Designing a minibinder against ribosomal protein bL21c

The surface this binder covers is a patch of strands and neighbouring loops on bL21c, a protein of the large ribosomal subunit. The binder has 63 residues, arranged as a short strand and three helices.

The target sequence: MKTKTYAIIEIGGKQLFIKKNYFYDINHINSQIGSIISLNKILLIQRNKLILIGKPYLKSVIIEAEILKHFQEKKILVLKMKRKKKQKRKQGYRNKLTRIFISNILLTNTFH

The starting binder: EDAYIVDEEDYEKIEKFNPKHLELLIKVLKLAKDLSDEEFRKVLRKMIKVLMKEVKKEEEEEQ

Computed backbone of the complex, before any changes:
């Protein structure tokens, strides 16, 4: 049977569903590639049948993530086209992203 | 330590939620952060009831 473990965190103003040993693309954070960071805004964690919900954040959970790379998402040059559109308003936006790898999700609290 | 432990009855329902359901649940529960555990549980169960309707609707559409 597989162990079911996931968490929901808040990072960059957005909520993210994460699992150990997966990578995710988030809004850019200014951390060096290869560094390990700790995520401190954890909203929910499930481990098997145990689900903990923070009010608003859980303090007994440690999630470690490694910075894998920084990149920009390709802008869609939809040419819209043009004519009918204010052709200008929408560009200038390249989403700067950071790929992180979730290396550990740990519960550190005992129940009492 | 501000952690709410979900009981088994609610766990069984939450287990059916996909990540989008869970995100919405958490957005609502953040507004309830200052409530007592009993009041927080009532908010949780109301949201579970709403989200379970979506789960059942999706199951019916698959069949």

The binder's strand pairs with the target backbone at Ile51, Ile53 and Lys55, while its second helix lies across target Tyr6, Gln15, Phe17, Leu43 and Leu44. All structures and effects described here come from computation, and none is measured. Each step alters the parent sequence, meaning the best binder so far, and is compared with it. Substitutions are always in the binder.

Would arginine in place of Glu1, with methionine in place of Lys33, be expected to mature affinity? No, predicted affinity stays flat. Glu1 only grazes the target, and arginine finds no lasting partner. Met33 keeps the lysine's contacts with target Lys55 and Pro56 and adds Gly54, while the second helix loses some contact with target Gln15. The parent stays.

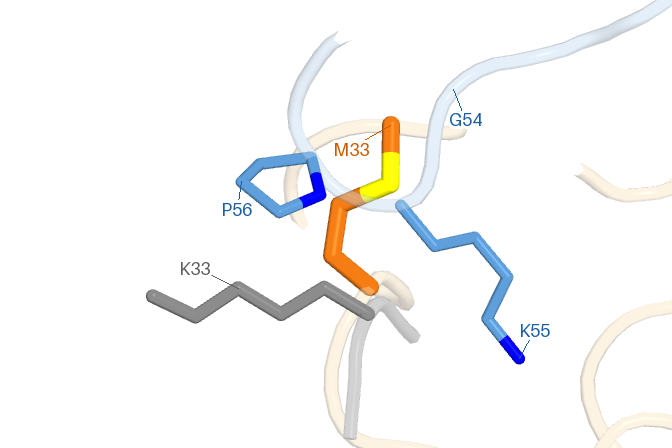
Methionine in place of Lys33 near target Gly54, Lys55 and Pro56, with the old side chain gray, the new one orange and the target blue. In every panel, a dashed line is a polar contact in that particular model; the description keeps to bonds found in a majority of the models.

What does phenylalanine in place of Tyr4 do to predicted binding? Nothing notable, and it is not kept. Both rings rest on target Ile53 and both residues hydrogen-bond to it backbone to backbone, so the hydroxyl appears dispensable.

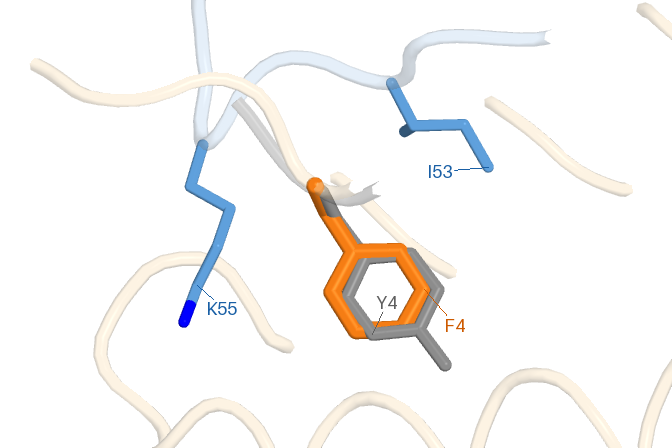
Phenylalanine in place of Tyr4, with target Ile53 and Lys55.

With lysine in place of Glu1 and tryptophan in place of Ile26, is the binder predicted to be stronger or weaker? Much weaker. Lys1 makes no lasting contact. Ile26 sits against target Gln15, Leu43 and Leu44, and tryptophan trades Leu44 for Ile8. Binder Lys30 loses both its salt bridge to target Glu10 and its contact with Leu43, although the first helix gains bonds elsewhere. The bulky ring may be unseating the second helix, but the two substitutions cannot be separated here.

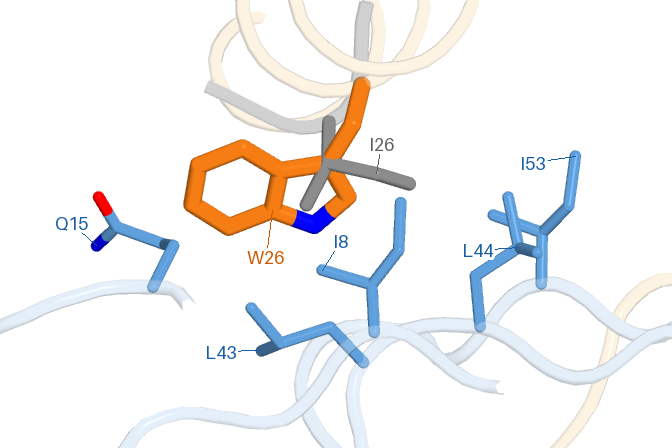
Tryptophan in place of Ile26, among target Ile8, Gln15, Leu43, Leu44 and Ile53.

Which is expected to bind more strongly, the parent or a variant with only tyrosine in place of Ile26? The parent, by a wide margin. Again the contact with target Leu44 disappears, and binder Lys30 lets go of target Glu10 and Leu43. A new hydrogen bond from binder Tyr11 to target Gln46 does not compensate. Position 26 alone is responsible this time, which suggests that its site suits a compact aliphatic side chain better than a ring.

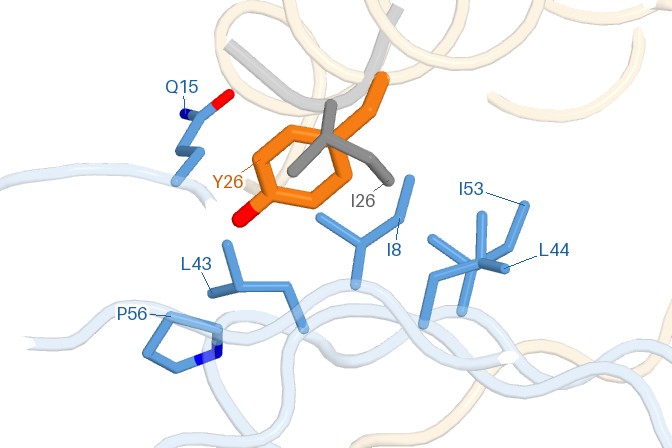
Tyrosine in place of Ile26, with target Ile8, Gln15, Leu43 and Leu44.

Is the modelled interaction likely to be reinforced by isoleucine in place of Lys33? No, it is left about as it is, and so is the parent. Isoleucine touches target Pro56 but no longer Lys55, and binder Lys30 slips off target Leu43. A hydrophobic side chain seems to offer no advantage in this loop.

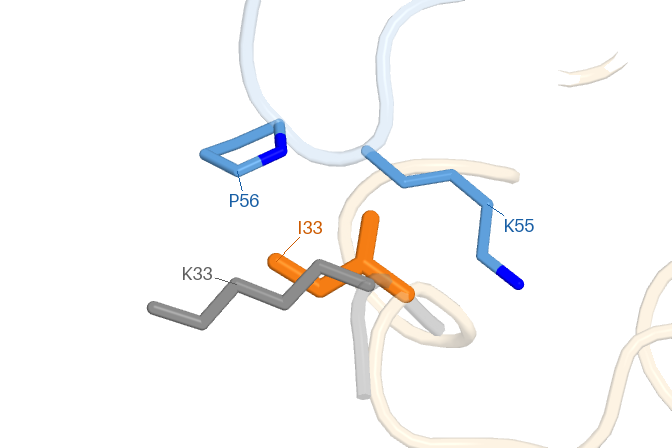
Isoleucine in place of Lys33, beside target Lys55 and Pro56.

Is predicted binding impaired by serine in place of Lys33? Not at all; it is enhanced, and Ser33 enters the parent sequence. Serine touches target Lys55 and Pro56 just as lysine does, and the second helix loses some contact with target Gln15, so the contacts do not explain the gain. Removing a positive charge near Lys55 cannot be the whole reason, since methionine and isoleucine remove it too. A small polar residue may simply suit the loop.

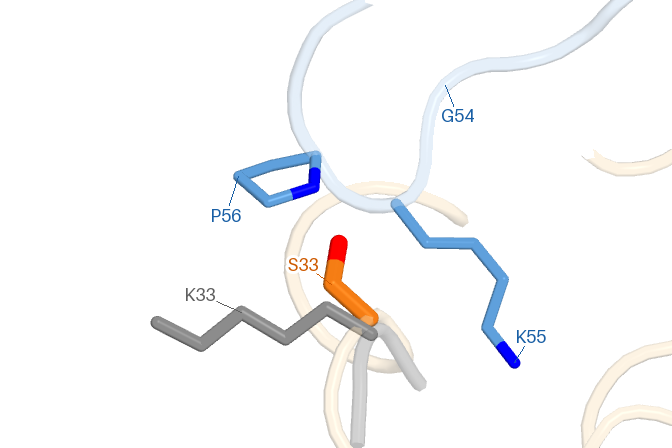
Serine in place of Lys33, beside target Gly54, Lys55 and Pro56.

Would phenylalanine in place of both Ala3 and Ile5, with glutamate in place of Phe40, be expected to mature affinity? No, predicted affinity erodes sharply, and the binder can no longer be placed reliably. In the parent, Ala3 and Ile5 touch target Phe111, Ile5 also meets Leu52, and Phe40 covers Ile53 and Lys55. Crowding the strand or putting a charge against Ile53 could each be at fault.

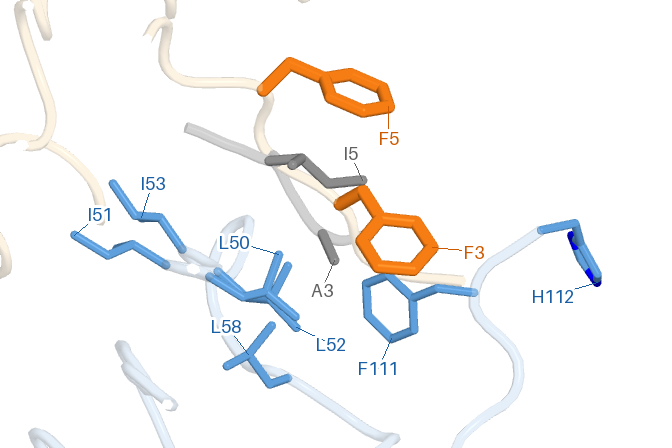
Phenylalanine in place of Ala3 and Ile5, overlaid on the parent's pose near target Leu52, Ile53 and Phe111.

What does phenylalanine in place of Tyr4 do now that the parent carries Ser33? Predicted binding again holds steady, and Tyr4 stays. The backbone bond to target Ile53 persists and the ring gains contact with that residue, while binder Ile26 loses touch with target Ile8.

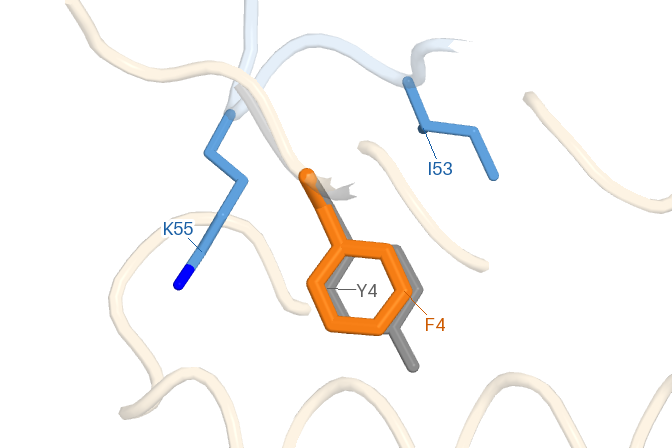
Phenylalanine in place of Tyr4 in the Ser33 binder, with target Ile53 and Lys55.

Is a variant with phenylalanine in place of Leu22, arginine in place of Lys27 and glutamine in place of Phe40 predicted to be stronger or weaker? Far weaker. Phe22 keeps target Phe17 but exchanges Tyr6 for Ile8 and Leu44, and Arg27 loses the lysine's contact with Gln15. Gln40 leaves target Ile53 and only brushes Lys55. The binder's loop also comes away, with Ser33 losing its contacts and Leu35 its backbone bond to target Lys55. Phe40 plausibly anchors this end, though this step does not isolate it.

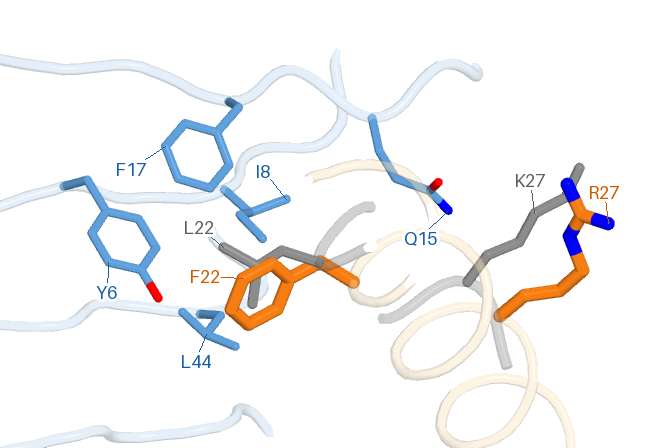
Phenylalanine in place of Leu22 and arginine in place of Lys27, with target Tyr6, Ile8, Gln15, Phe17 and Leu44.

Which should bind more strongly, the parent or a variant with serine in place of Glu1 and arginine in place of Lys30? The variant is predicted to be stronger, and it becomes the parent sequence. Position 1 gives up target Phe111 and just grazes Lys55. Arg30 retains the salt bridge to target Glu10, the contact with Leu43 and a hydrogen bond to Tyr57, though it no longer rests against that ring. Binder Glu23 regains its backbone bond to target Gln15. Arginine's broad charged group may pair better with Glu10, but either substitution could supply the gain.

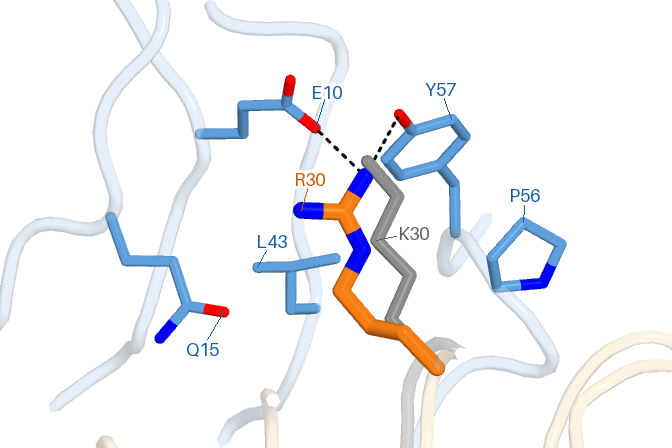
Arginine in place of Lys30, with target Glu10, Gln15, Leu43 and Tyr57.

Is the modelled interaction likely to be reinforced by leucine in place of Ile5 and lysine in place of Ile14? No, it is badly undermined, and no dependable binding arrangement emerges. In the parent, Ile5 meets target Leu52 and Phe111, and Ile14 meets Ile51. Lysine would bring a charge to a hydrophobic contact, and leucine favors strands less than isoleucine does, so both are suspects.

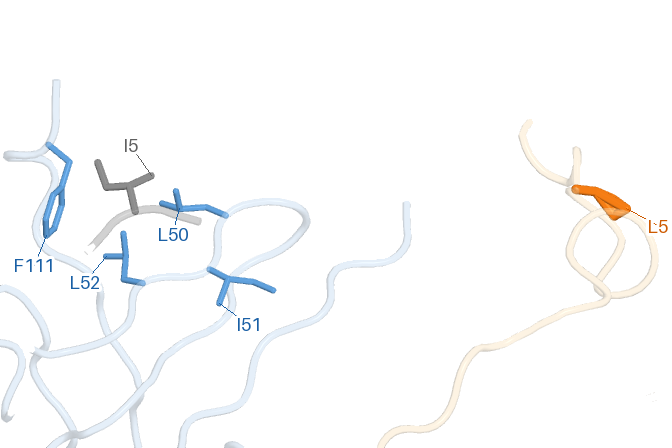
Leucine in place of Ile5, overlaid on the parent's pose near target Leu50, Ile51, Leu52 and Phe111.

Is predicted binding impaired by glutamate in place of Tyr11 and isoleucine in place of the binder's Leu44? Yes, it is impaired. Glu11 still touches target Lys49 and Ile51, and position 44 still only skims Ile53, so the contacts show no clear cause. Glutamate forms no salt bridge with Lys49 and may cover Ile51 less well than a ring.

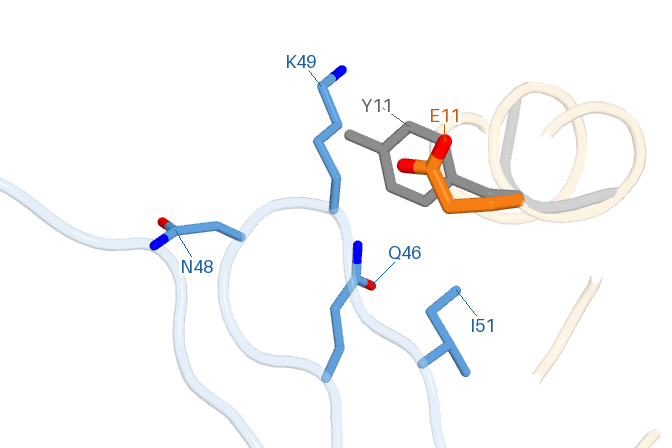
Glutamate in place of Tyr11, near target Gln46, Asn48, Lys49 and Ile51.

Would asparagine in place of both Asp2 and Ala3 be expected to mature affinity? No, predicted affinity is about level, and the parent stays. Asn2 keeps the backbone bond to target Lys55 but loses Lys59. Asn3 leaves target Phe111 to touch Leu58 and hydrogen-bond with Ser60, and binder Ile5 also loses Phe111. These exchanges appear to balance.

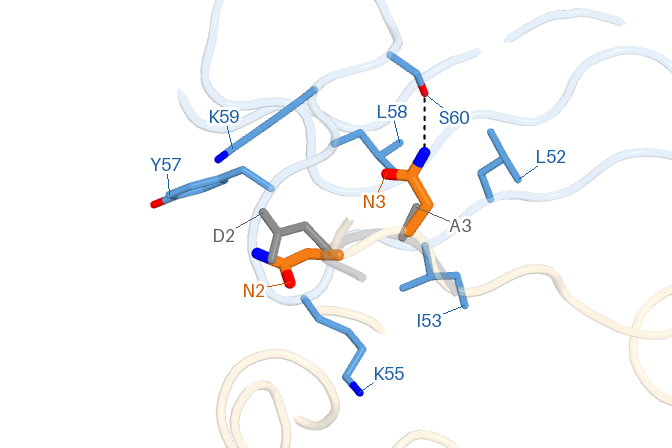
Asparagine in place of Asp2 and Ala3, with target Lys55, Leu58, Lys59 and Ser60.

What do proline in place of Leu22, arginine in place of Ile26 and methionine in place of Leu29 do to predicted binding? They weaken it greatly, leaving the binder's position uncertain. The original residues form a hydrophobic stripe, with Leu22 on target Tyr6, Ile8 and Phe17, Ile26 on Gln15, Leu43 and Leu44, and Leu29 on Ile53. Proline could disrupt the helix and arginine would bury a charge. Methionine's own effect is unknown.

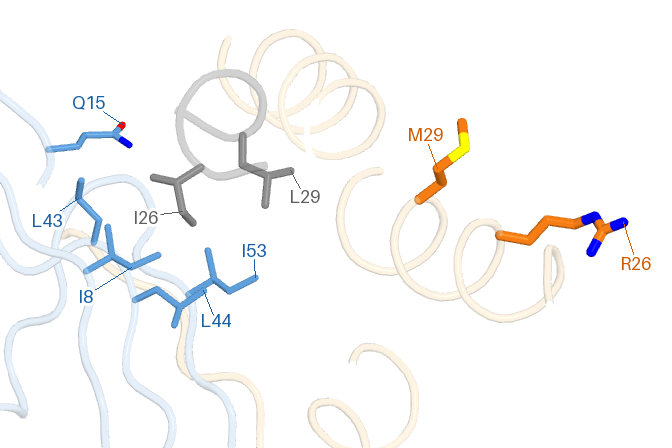
Arginine in place of Ile26 and methionine in place of Leu29, overlaid on the parent's pose near target Gln15, Leu43, Leu44 and Ile53.

With phenylalanine in place of Tyr11, leucine in place of Glu23 and arginine in place of Lys27, is the binder predicted to be stronger or weaker? Stronger, and all three join the parent sequence. Phe11 keeps target Lys49 and Ile51. Leu23 replaces a backbone bond to target Gln15 with contacts on Ile8, Gln15 and Leu16, and Arg27 hydrogen-bonds to Gln15, which the lysine hardly reaches. Meanwhile binder Ile5 loses target Phe111, and Arg30 loses its bond to Tyr57. Wider hydrophobic coverage and the new hydrogen bond are plausible reasons, but the credit belongs to the set.

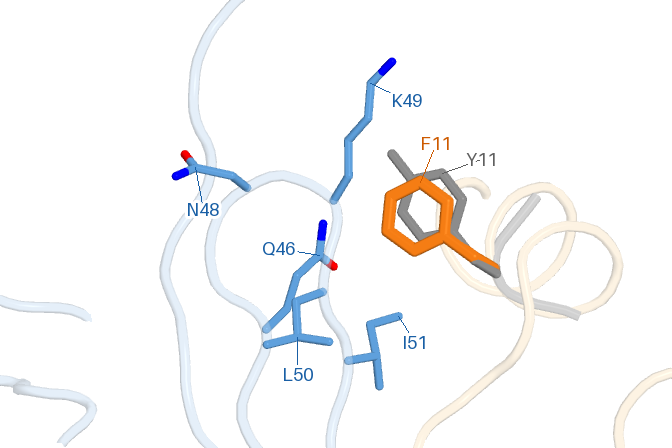
Phenylalanine in place of Tyr11, near target Gln46, Asn48, Lys49 and Ile51.

Which should bind more strongly, the parent or a variant with glycine in place of Ala3, methionine in place of Leu22 and aspartate in place of Ser36? Neither; they look equivalent in the prediction, so the parent stays. Positions 3 and 36 touch the target only lightly, before and after. Met22 keeps target Tyr6 and Phe17 and adds Leu44. Binder Asp2 swaps its backbone bond to target Lys55 for bonds to the backbone of Lys59 and Ser60.

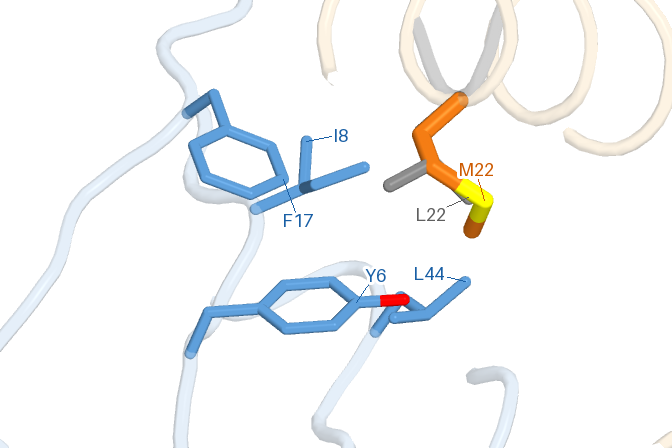
Methionine in place of Leu22, with target Tyr6, Ile8, Phe17 and Leu44.

The best design overall carries Ser1, Phe11, Leu23, Arg27, Arg30 and Ser33. It has a confidently modelled interface and is predicted to bind far better than the starting binder.

Its sequence: SDAYIVDEEDFEKIEKFNPKHLLLLIRVLRLASDLSDEEFRKVLRKMIKVLMKEVKKEEEEEQ

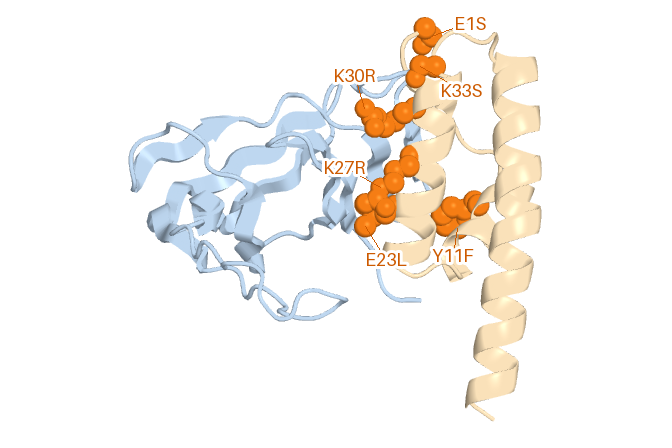
The final complex, with the target pale blue, the binder pale orange and the side chains that differ from the start as orange spheres.

For this target, the predictions favor a binder whose residues 2, 4 and 6 pair with the backbone of target Lys55, Ile53 and Ile51. Hydrophobic side chains accompany that pairing: either tyrosine or phenylalanine at binder position 4, Ile5 on target Leu52, Val6, Ile14 and a ring at 11 around target Ile51, and Phe40 over target Ile53 and Lys55. On the second helix they favor aliphatic residues, with leucine or methionine at 22, leucine at 23 and 29, and isoleucine at 26. Polar contacts border this core, with binder Arg27 on target Gln15, Arg30 on Glu10 and Asp37 on Lys55, and serine does best of the residues tried at 33.

The clearest thing to avoid is a large ring at binder position 26. Charged or polar residues at 14, 26 or 40, glutamate at 11, proline or phenylalanine at 22, and replacements for Ile5 also appear only in designs predicted to bind more weakly, although each comes with other substitutions that may share the blame.